The target is a cupin type-2 domain-containing protein from Actinomycetes: MVRWEQYGLGATMPFQAMWYSVPPGDESPIDQHPELELSIVVAGTAHVLAGGTEIEVPHGNAFLLDSSEAHVVQNRSADEVLTVFSAYWYPEAAAAAAGALAQQAAGPALTVTAGHD

The starting binder is a nanobody, numbered sequentially along its chain: QVQLQESGGGLVQAGGSLRLSCAVSGSTSNIARMGWYRQAPGKQREFVASILDDGSTYYRDSVKGRFTISRDNAKNTVYLQMNSLKPEDTAVYYCNAAEASGRPGGENPRYWGQGTQVTVSS

This is the structural model for those sequences.
């Protein structure tokens, strides 16, 4: 796992970010944290356990985890490594940066499929 | 420290049922996830079922509808009810417990039992 602060890029950024890999047949620790998380599957396929549901997220797609939502990311492949890029931030920091619109946007969690160049 | 002890394994004919138990002792207040994993000889350990602190449950596709994970908080015990057993369910079954990580990508303590053998004969 590599975090962006290790590259010296995190001094005043509005979010933090990391790369992590999950070996075949393995899973992430159970995470529960106040930061909102947007995760993009770079390689492999993720099975995300959260909110009483499970979603399958193939490479090139993304998922969004709500503040303090307990979650596990599983790699159920027998032979492929799962690689994920995650950006994460505090809701209040986003609200402070965006003013009243951030407060209005603090609605239900969303699942996001991202296209990237 | 958290200690896990599995029981309830054994030999059963295909189509039969077993109920596995996992007794949890020690400092359990931070446990956020309990689960069952299994390992057949020469294979990787694989996920079977999980129950989170909020009561949500998750299952490997091959056991959905046949296996049920449950928790009795008064007894600090997690169960796996296994119905309609098949020879391919033969494995050592391990109970697992994990504390939540409080930061994205953070480390957390995980605990494993010693395992209990389940053998399903055809």
């Amino acid at each position: 796992m590599v975090r962006w602060e290790q590259y010296g890029l995190g001094a005043t950024m509005p979010f933090q970010a990391m790369w992590y890999s999950v070996p075949p047949g393995d899973e992430s620790p159970i995470d529960q944290h106040p930061e909102l998380e947007l995760s993009i599957v770079v390689a492999g396929t993720a099975h995300v356990l959260a909110g009483g549901t499970e979603i399958e997220v193939p490479h090139g797609n993304a998922f969004l985890l709500d503040s303090s939502e307990a979650h596990v990311v599983q790699n159920r492949s027998a032979d492929e490594v799962l690689t994920v890029f995650s950006a994460y931030w505090y809701p209040e920091a986003a609200a402070a940066a965006a003013g009243a619109l951030a407060q209005q946007a603090a609605g239900p969690a969303l699942t996001v499929t991202a296209g990237h160049d | 420290q958290v200690q896990l002890q599995e029981s309830g394994g054994g030999l059963v004919q295909a189509g039969g049922s077993l109920r596995l138990s996992c007794a949890v002792s020690g400092s359990t207040s931070n446990i956020a996830r309990m689960g069952w994993y299994r390992q057949a000889p020469g294979k990787q350990r694989e996920f079977v079922a999980s129950i989170l602190d909020d009561g949500s449950t998750y299952y490997r596709d091959s056991v959905k509808g046949r296996f049920t994970i449950s928790r009795d908080n008064a007894k600090n015990t997690v169960y796996l009810q296994m119905n309609s057993l098949k020879p391919e369910d033969t494995a050592v079954y391990y109970c697992n417990a994990a504390e939540a990580s409080g930061r994205p990508g953070g480390e957390n303590p995980r605990y494993w039992g010693q395992g209990t053998q389940v053998t399903v004969s055809s």

The binder's CDR3 runs along the target's loop from Glu27 to His33 and reaches Arg3, Glu35 and Tyr88. CDR1, CDR2 and the framework meet the same loop and nearby strands carrying the target's Leu49, Val72 and Gln74. All structures and changes in binding described here are predictions, not measurements.

Each round alters the template, meaning the best design so far. Changed residues belong to the binder, and their contact partners to the target.

What happens with Gly106Phe in CDR3, where the glycine only grazes Arg3, Pro29 and Asp31? Predicted affinity decreases, and the starting design remains the template. The variant cannot be placed reliably on the target, so any explanation is tentative: the loop may need glycine's small size or backbone freedom.

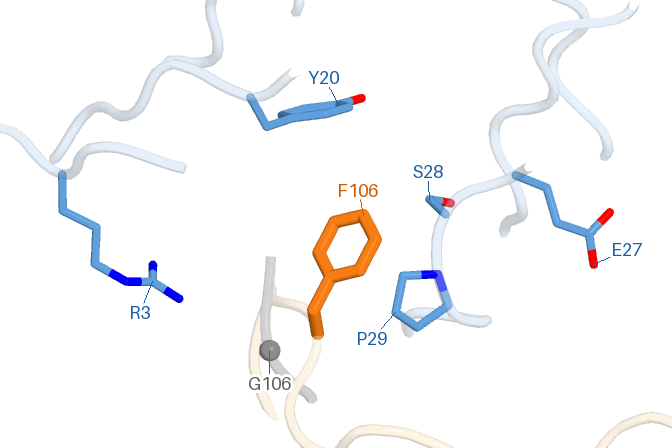
Gly106Phe overlaid on the earlier pose near Arg3, Tyr20 and Pro29, with the old side chain gray, the new one orange and target residues blue. In every panel, a dashed line is a polar contact in that particular model; only those that persist from model to model count as bonds in the text.

How does Gly102Tyr fare, at a CDR3 glycine that brushes Gln32, His33 and Pro34? Predicted affinity increases, making this the new template. The tyrosine rests against Gln32, probably covering surface that glycine left bare.

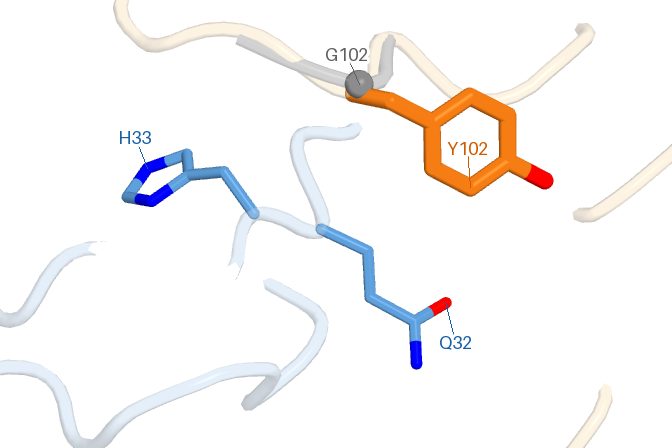
Gly102Tyr beside the target's Gln32 and His33.

In CDR2, Leu52 leans on Ile30, so what does Leu52Phe do? It is expected to enhance affinity and is carried forward. The ring keeps Ile30 and also reaches Leu49, Ala70 and Val72, apparently filling a hydrophobic patch that leucine only partly covered. Elsewhere, the binder's Gln44 gains contact with Gly25.

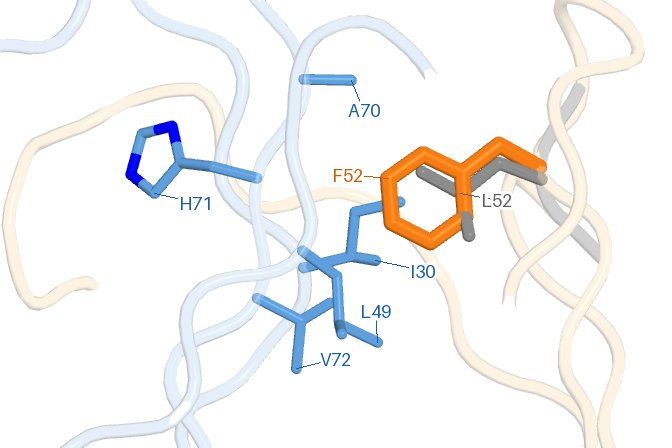
Leu52Phe with the target's Ile30, Leu49, Ala70 and Val72.

What about Pro104Phe, at a CDR3 proline that sits against His33, Glu35 and Tyr88 and hydrogen-bonds through its backbone to Arg3? Predicted affinity is far lower, and the change is dropped. Phenylalanine keeps that bond and adds Met18, Glu37 and Ser86, but leaves Glu35, while the binder's Arg103 loses its salt bridge to Glu5. Proline's compact, rigid ring may position the loop in a way extra contacts cannot replace.

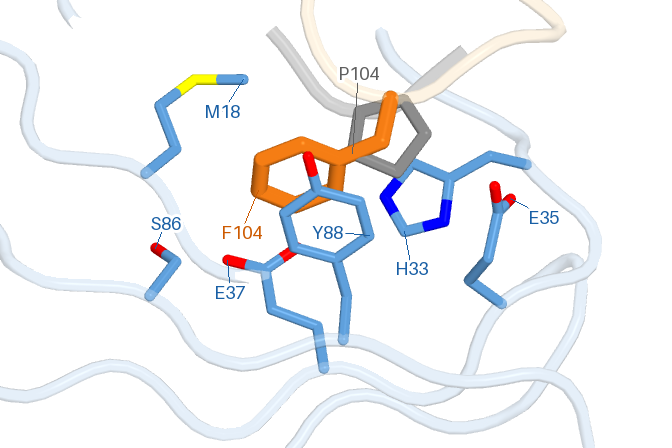
Pro104Phe among the target's Met18, His33, Glu35, Glu37 and Tyr88.

How do Ser101Ala, Tyr102Gly and Arg103Lys act together? Ser101 hydrogen-bonds to Asp31 and pairs backbones with Ile30 and Gln32, Tyr102 touches Gln32, and Arg103 lies against Arg3 while forming a salt bridge with Glu5. The set is expected to reduce affinity and is discarded. Backbone pairing survives, but the Asp31 hydrogen bond, the Gln32 packing and the salt bridge go. Restoring glycine undoes an earlier gain, though the other changes may contribute too.

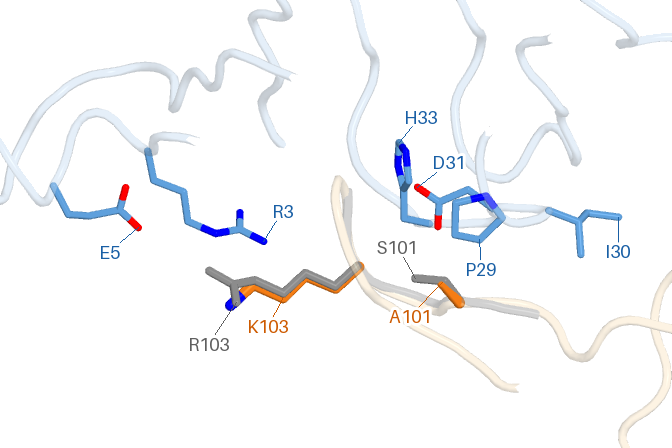
Ser101Ala and Arg103Lys near the target's Arg3, Glu5, Ile30 and Asp31.

What follows from combining Arg33Phe, Tyr58His and Arg110Tyr? In CDR1, Arg33 forms a salt bridge with Glu27 and touches Ile30 and Val72. In CDR2, Tyr58 covers Leu49, Ala50, Gly52 and Thr53 and hydrogen-bonds to Gly52's backbone, while CDR3's Arg110 pairs with Asp26. Predicted affinity decreases sharply, so the template stands. Both salt bridges vanish, and His58 covers less surface, bonding to Gly51's backbone instead. Tyr110's new contacts with Glu27, Ser28 and Pro29 apparently cannot compensate, but no single change can be blamed.

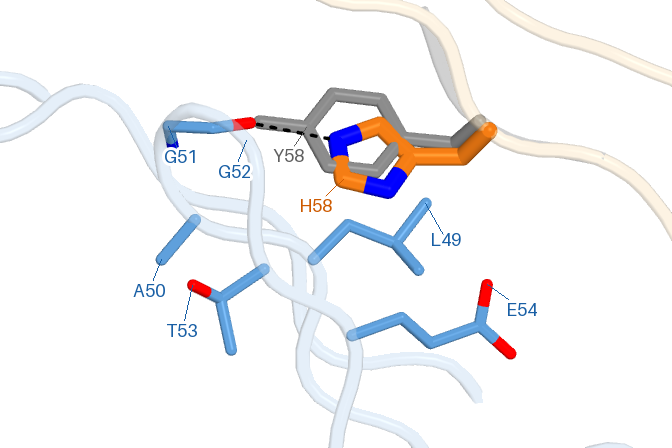
Tyr58His beside the target's stretch from Leu49 to Glu54.

And Tyr58Val alone, at that same tyrosine spanning Leu49 and the turn around Gly52? Predicted affinity is much lower, and the tyrosine stays. No dependable binding arrangement emerges, so the reason is uncertain, but valine has neither the ring's reach nor its hydrogen-bonding hydroxyl.

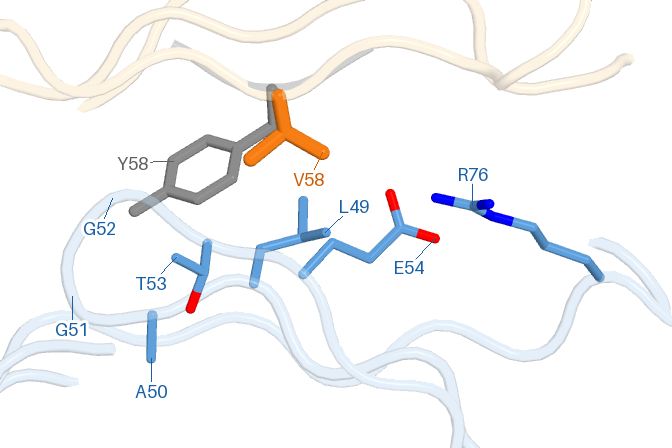
Tyr58Val overlaid on the earlier pose near the target's Leu49, Gly52 and Thr53.

What comes of Arg33Leu, Ala100Leu and Pro109Lys? Arg33 still contacts Glu27, Ile30 and Val72, while in CDR3 Ala100 skims Ile30 and Pro109 has no lasting partner. Predicted affinity is higher, and all three enter the template. Leu33 touches Ile30, Leu100 meets Ile30 and Gln32, and Lys109 remains unpartnered. The binder's Arg110 takes over the Glu27 salt bridge and its Asn108 bonds to Glu27's backbone, while its Tyr102 eases away from Gln32. Better burial of Ile30 with Glu27 still paired is a plausible reason, though the changes cannot be credited separately.

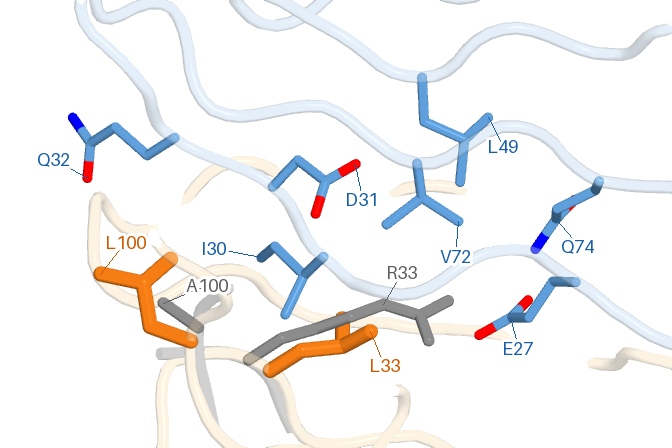
Arg33Leu and Ala100Leu near the target's Glu27, Ile30 and Gln32.

Does Glu107Pro matter, given that this CDR3 glutamate only brushes Pro29? Predicted affinity is essentially unchanged, and the template is kept. Proline is just as peripheral. The binder's Pro104 and Gly105 lose their backbone bonds to Arg3, perhaps offset by its Arg103 moving away from that like charge.

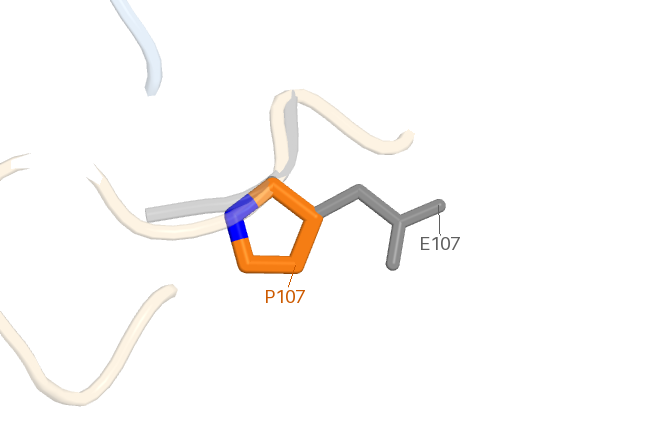
Glu107Pro, with no target residue close enough to be drawn.

Arg110 now lies along Glu27, pairs with its charge and hydrogen-bonds to Ser28's backbone, so how does Arg110Gln do? Predicted affinity decreases, and arginine is retained. Glutamine finds no stable partner, and the binder's Asn108 loses its bond to Glu27. A shorter, neutral side chain seems unable to hold this acidic spot.

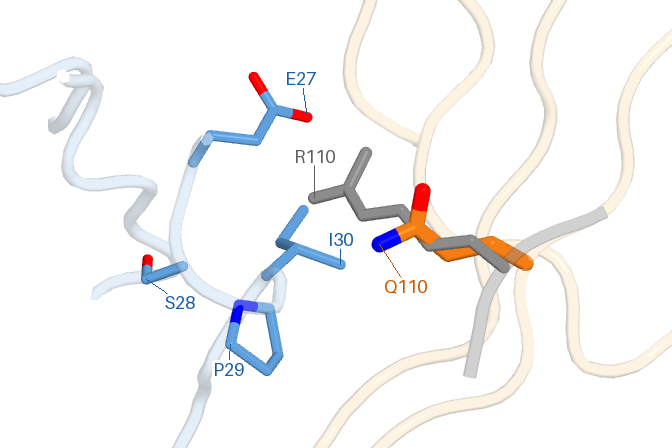
Arg110Gln near the target's Glu27, Ser28 and Pro29.

What is the effect of Ala98Leu, at a CDR3 alanine in faint contact with Ile30? It is expected to reduce affinity greatly and is set aside. The complex cannot be modelled with confidence; possibly leucine crowds the space around Ile30 or disturbs the base of CDR3.

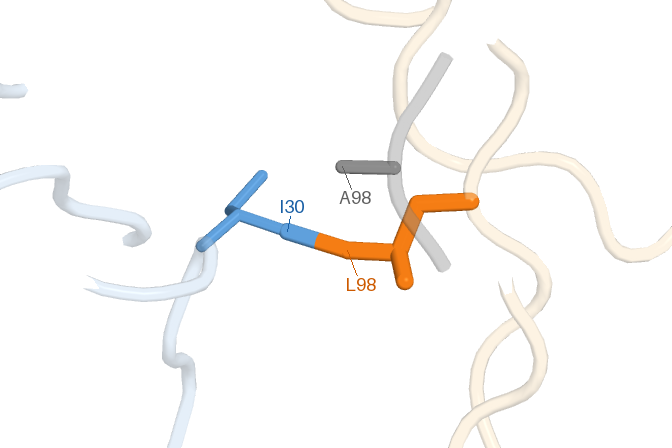
Ala98Leu beside the target's Ile30.

How does Pro104Ile compare, replacing the proline that contacts Arg3, His33, Glu35 and Tyr88? Predicted affinity is lower, so proline stays. Isoleucine keeps the packing and adds Met18, but loses the backbone bond to Arg3. Since phenylalanine kept that bond and still lost ground, proline's shape and stiffness are the likelier common explanation.

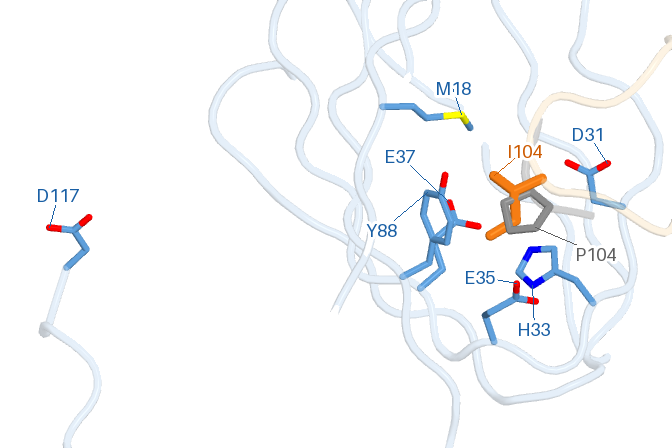
Pro104Ile among the target's Met18, His33, Glu35 and Tyr88.

What does Tyr102Met bring, now that the tyrosine only grazes Gln32 and His33? Predicted affinity holds about level, and the template is unaltered. Methionine touches the same residues just as lightly, suggesting that a ring is not required here.

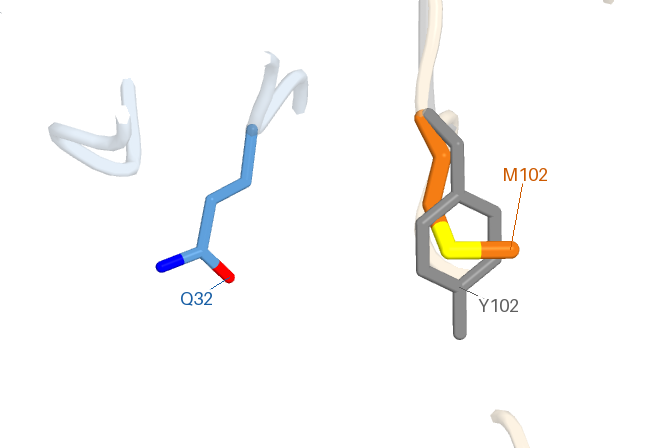
Tyr102Met beside the target's Gln32.

And Glu99Asn, at a CDR3 glutamate that hardly meets Ile30? Predicted affinity decreases steeply, and the change is not kept. Asparagine's own contact is equally faint, but the binder's Ser101 loses its hold on Asp31 and its backbone bond to Gln32, despite new contacts for its Leu100 and Arg110. Glu99 may therefore act indirectly, supporting the loop's shape.

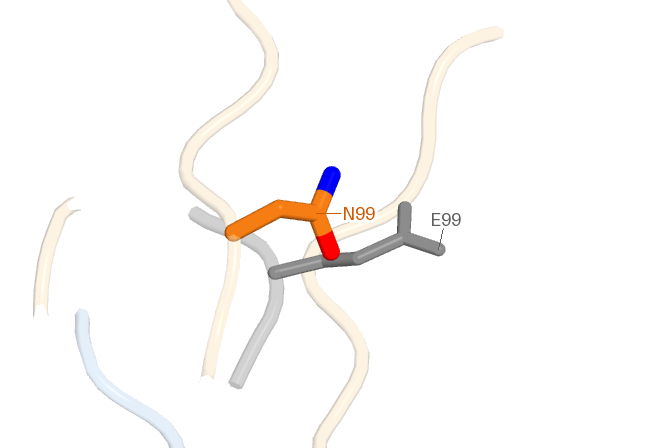
Glu99Asn, with no target residue near enough to be drawn.

Where does Gly105Val lead, at a CDR3 glycine whose backbone hydrogen-bonds to Arg3? Predicted affinity stays much the same, so the template keeps glycine. Valine preserves that bond, adds a backbone bond to Asp31 and touches Met18 and Tyr20. The contacts do not explain why no gain follows.

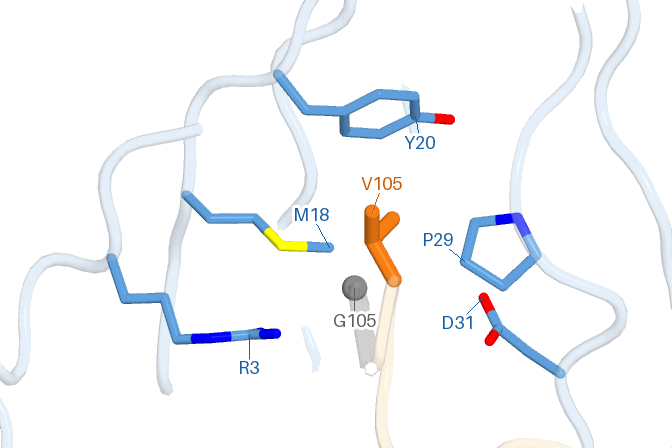
Gly105Val near the target's Arg3, Met18, Tyr20 and Asp31.

What happens with Tyr102Phe, again at the tyrosine skimming Gln32 and His33? Predicted affinity is about the same, and tyrosine remains. Phenylalanine makes the same glancing contacts, so the hydroxyl appears to add little.

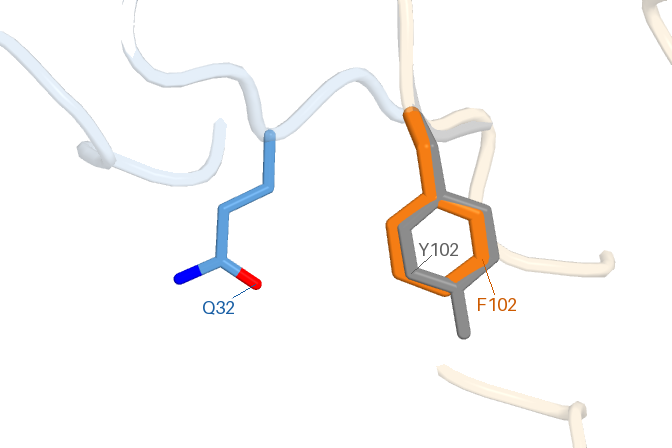
Tyr102Phe beside the target's Gln32.

The best design carries Arg33Leu, Leu52Phe, Ala100Leu, Gly102Tyr and Pro109Lys, with a confidently modelled interface and a predicted affinity far higher than at the start: QVQLQESGGGLVQAGGSLRLSCAVSGSTSNIALMGWYRQAPGKQREFVASIFDDGSTYYRDSVKGRFTISRDNAKNTVYLQMNSLKPEDTAVYYCNAAELSYRPGGENKRYWGQGTQVTVSS

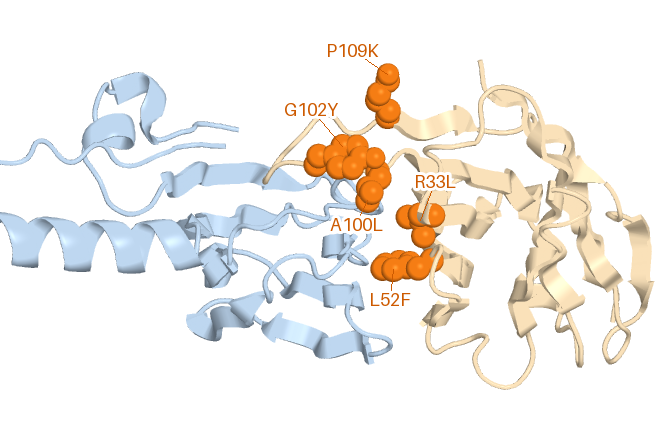
The final complex, with the target pale blue, the binder pale orange and side chains that differ from the start as orange spheres.

The predictions favor a binder that surrounds the target's Ile30 with hydrophobic side chains: phenylalanine at 52, reaching Leu49, Ala70 and Val72, and leucines at 33 and 100, though those were only tried together. They favor tyrosine at 58 over the target's Gly52 turn, arginine at 110 against Glu27, and proline at 104 against His33, Glu35 and Tyr88. The binder's Ser101 appears to anchor CDR3 along the target's Ile30 to Gln32. At 102, tyrosine is preferred to glycine, and methionine or phenylalanine serves about as well in the final setting.

They disfavor bulk at binder positions 98 and 106, valine at 58, a neutral glutamine at 110, larger hydrophobic residues at 104, and asparagine in place of Glu99. Added contacts alone do not ensure higher predicted affinity, and residues that scarcely meet the target may still hold CDR3 in the shape it needs.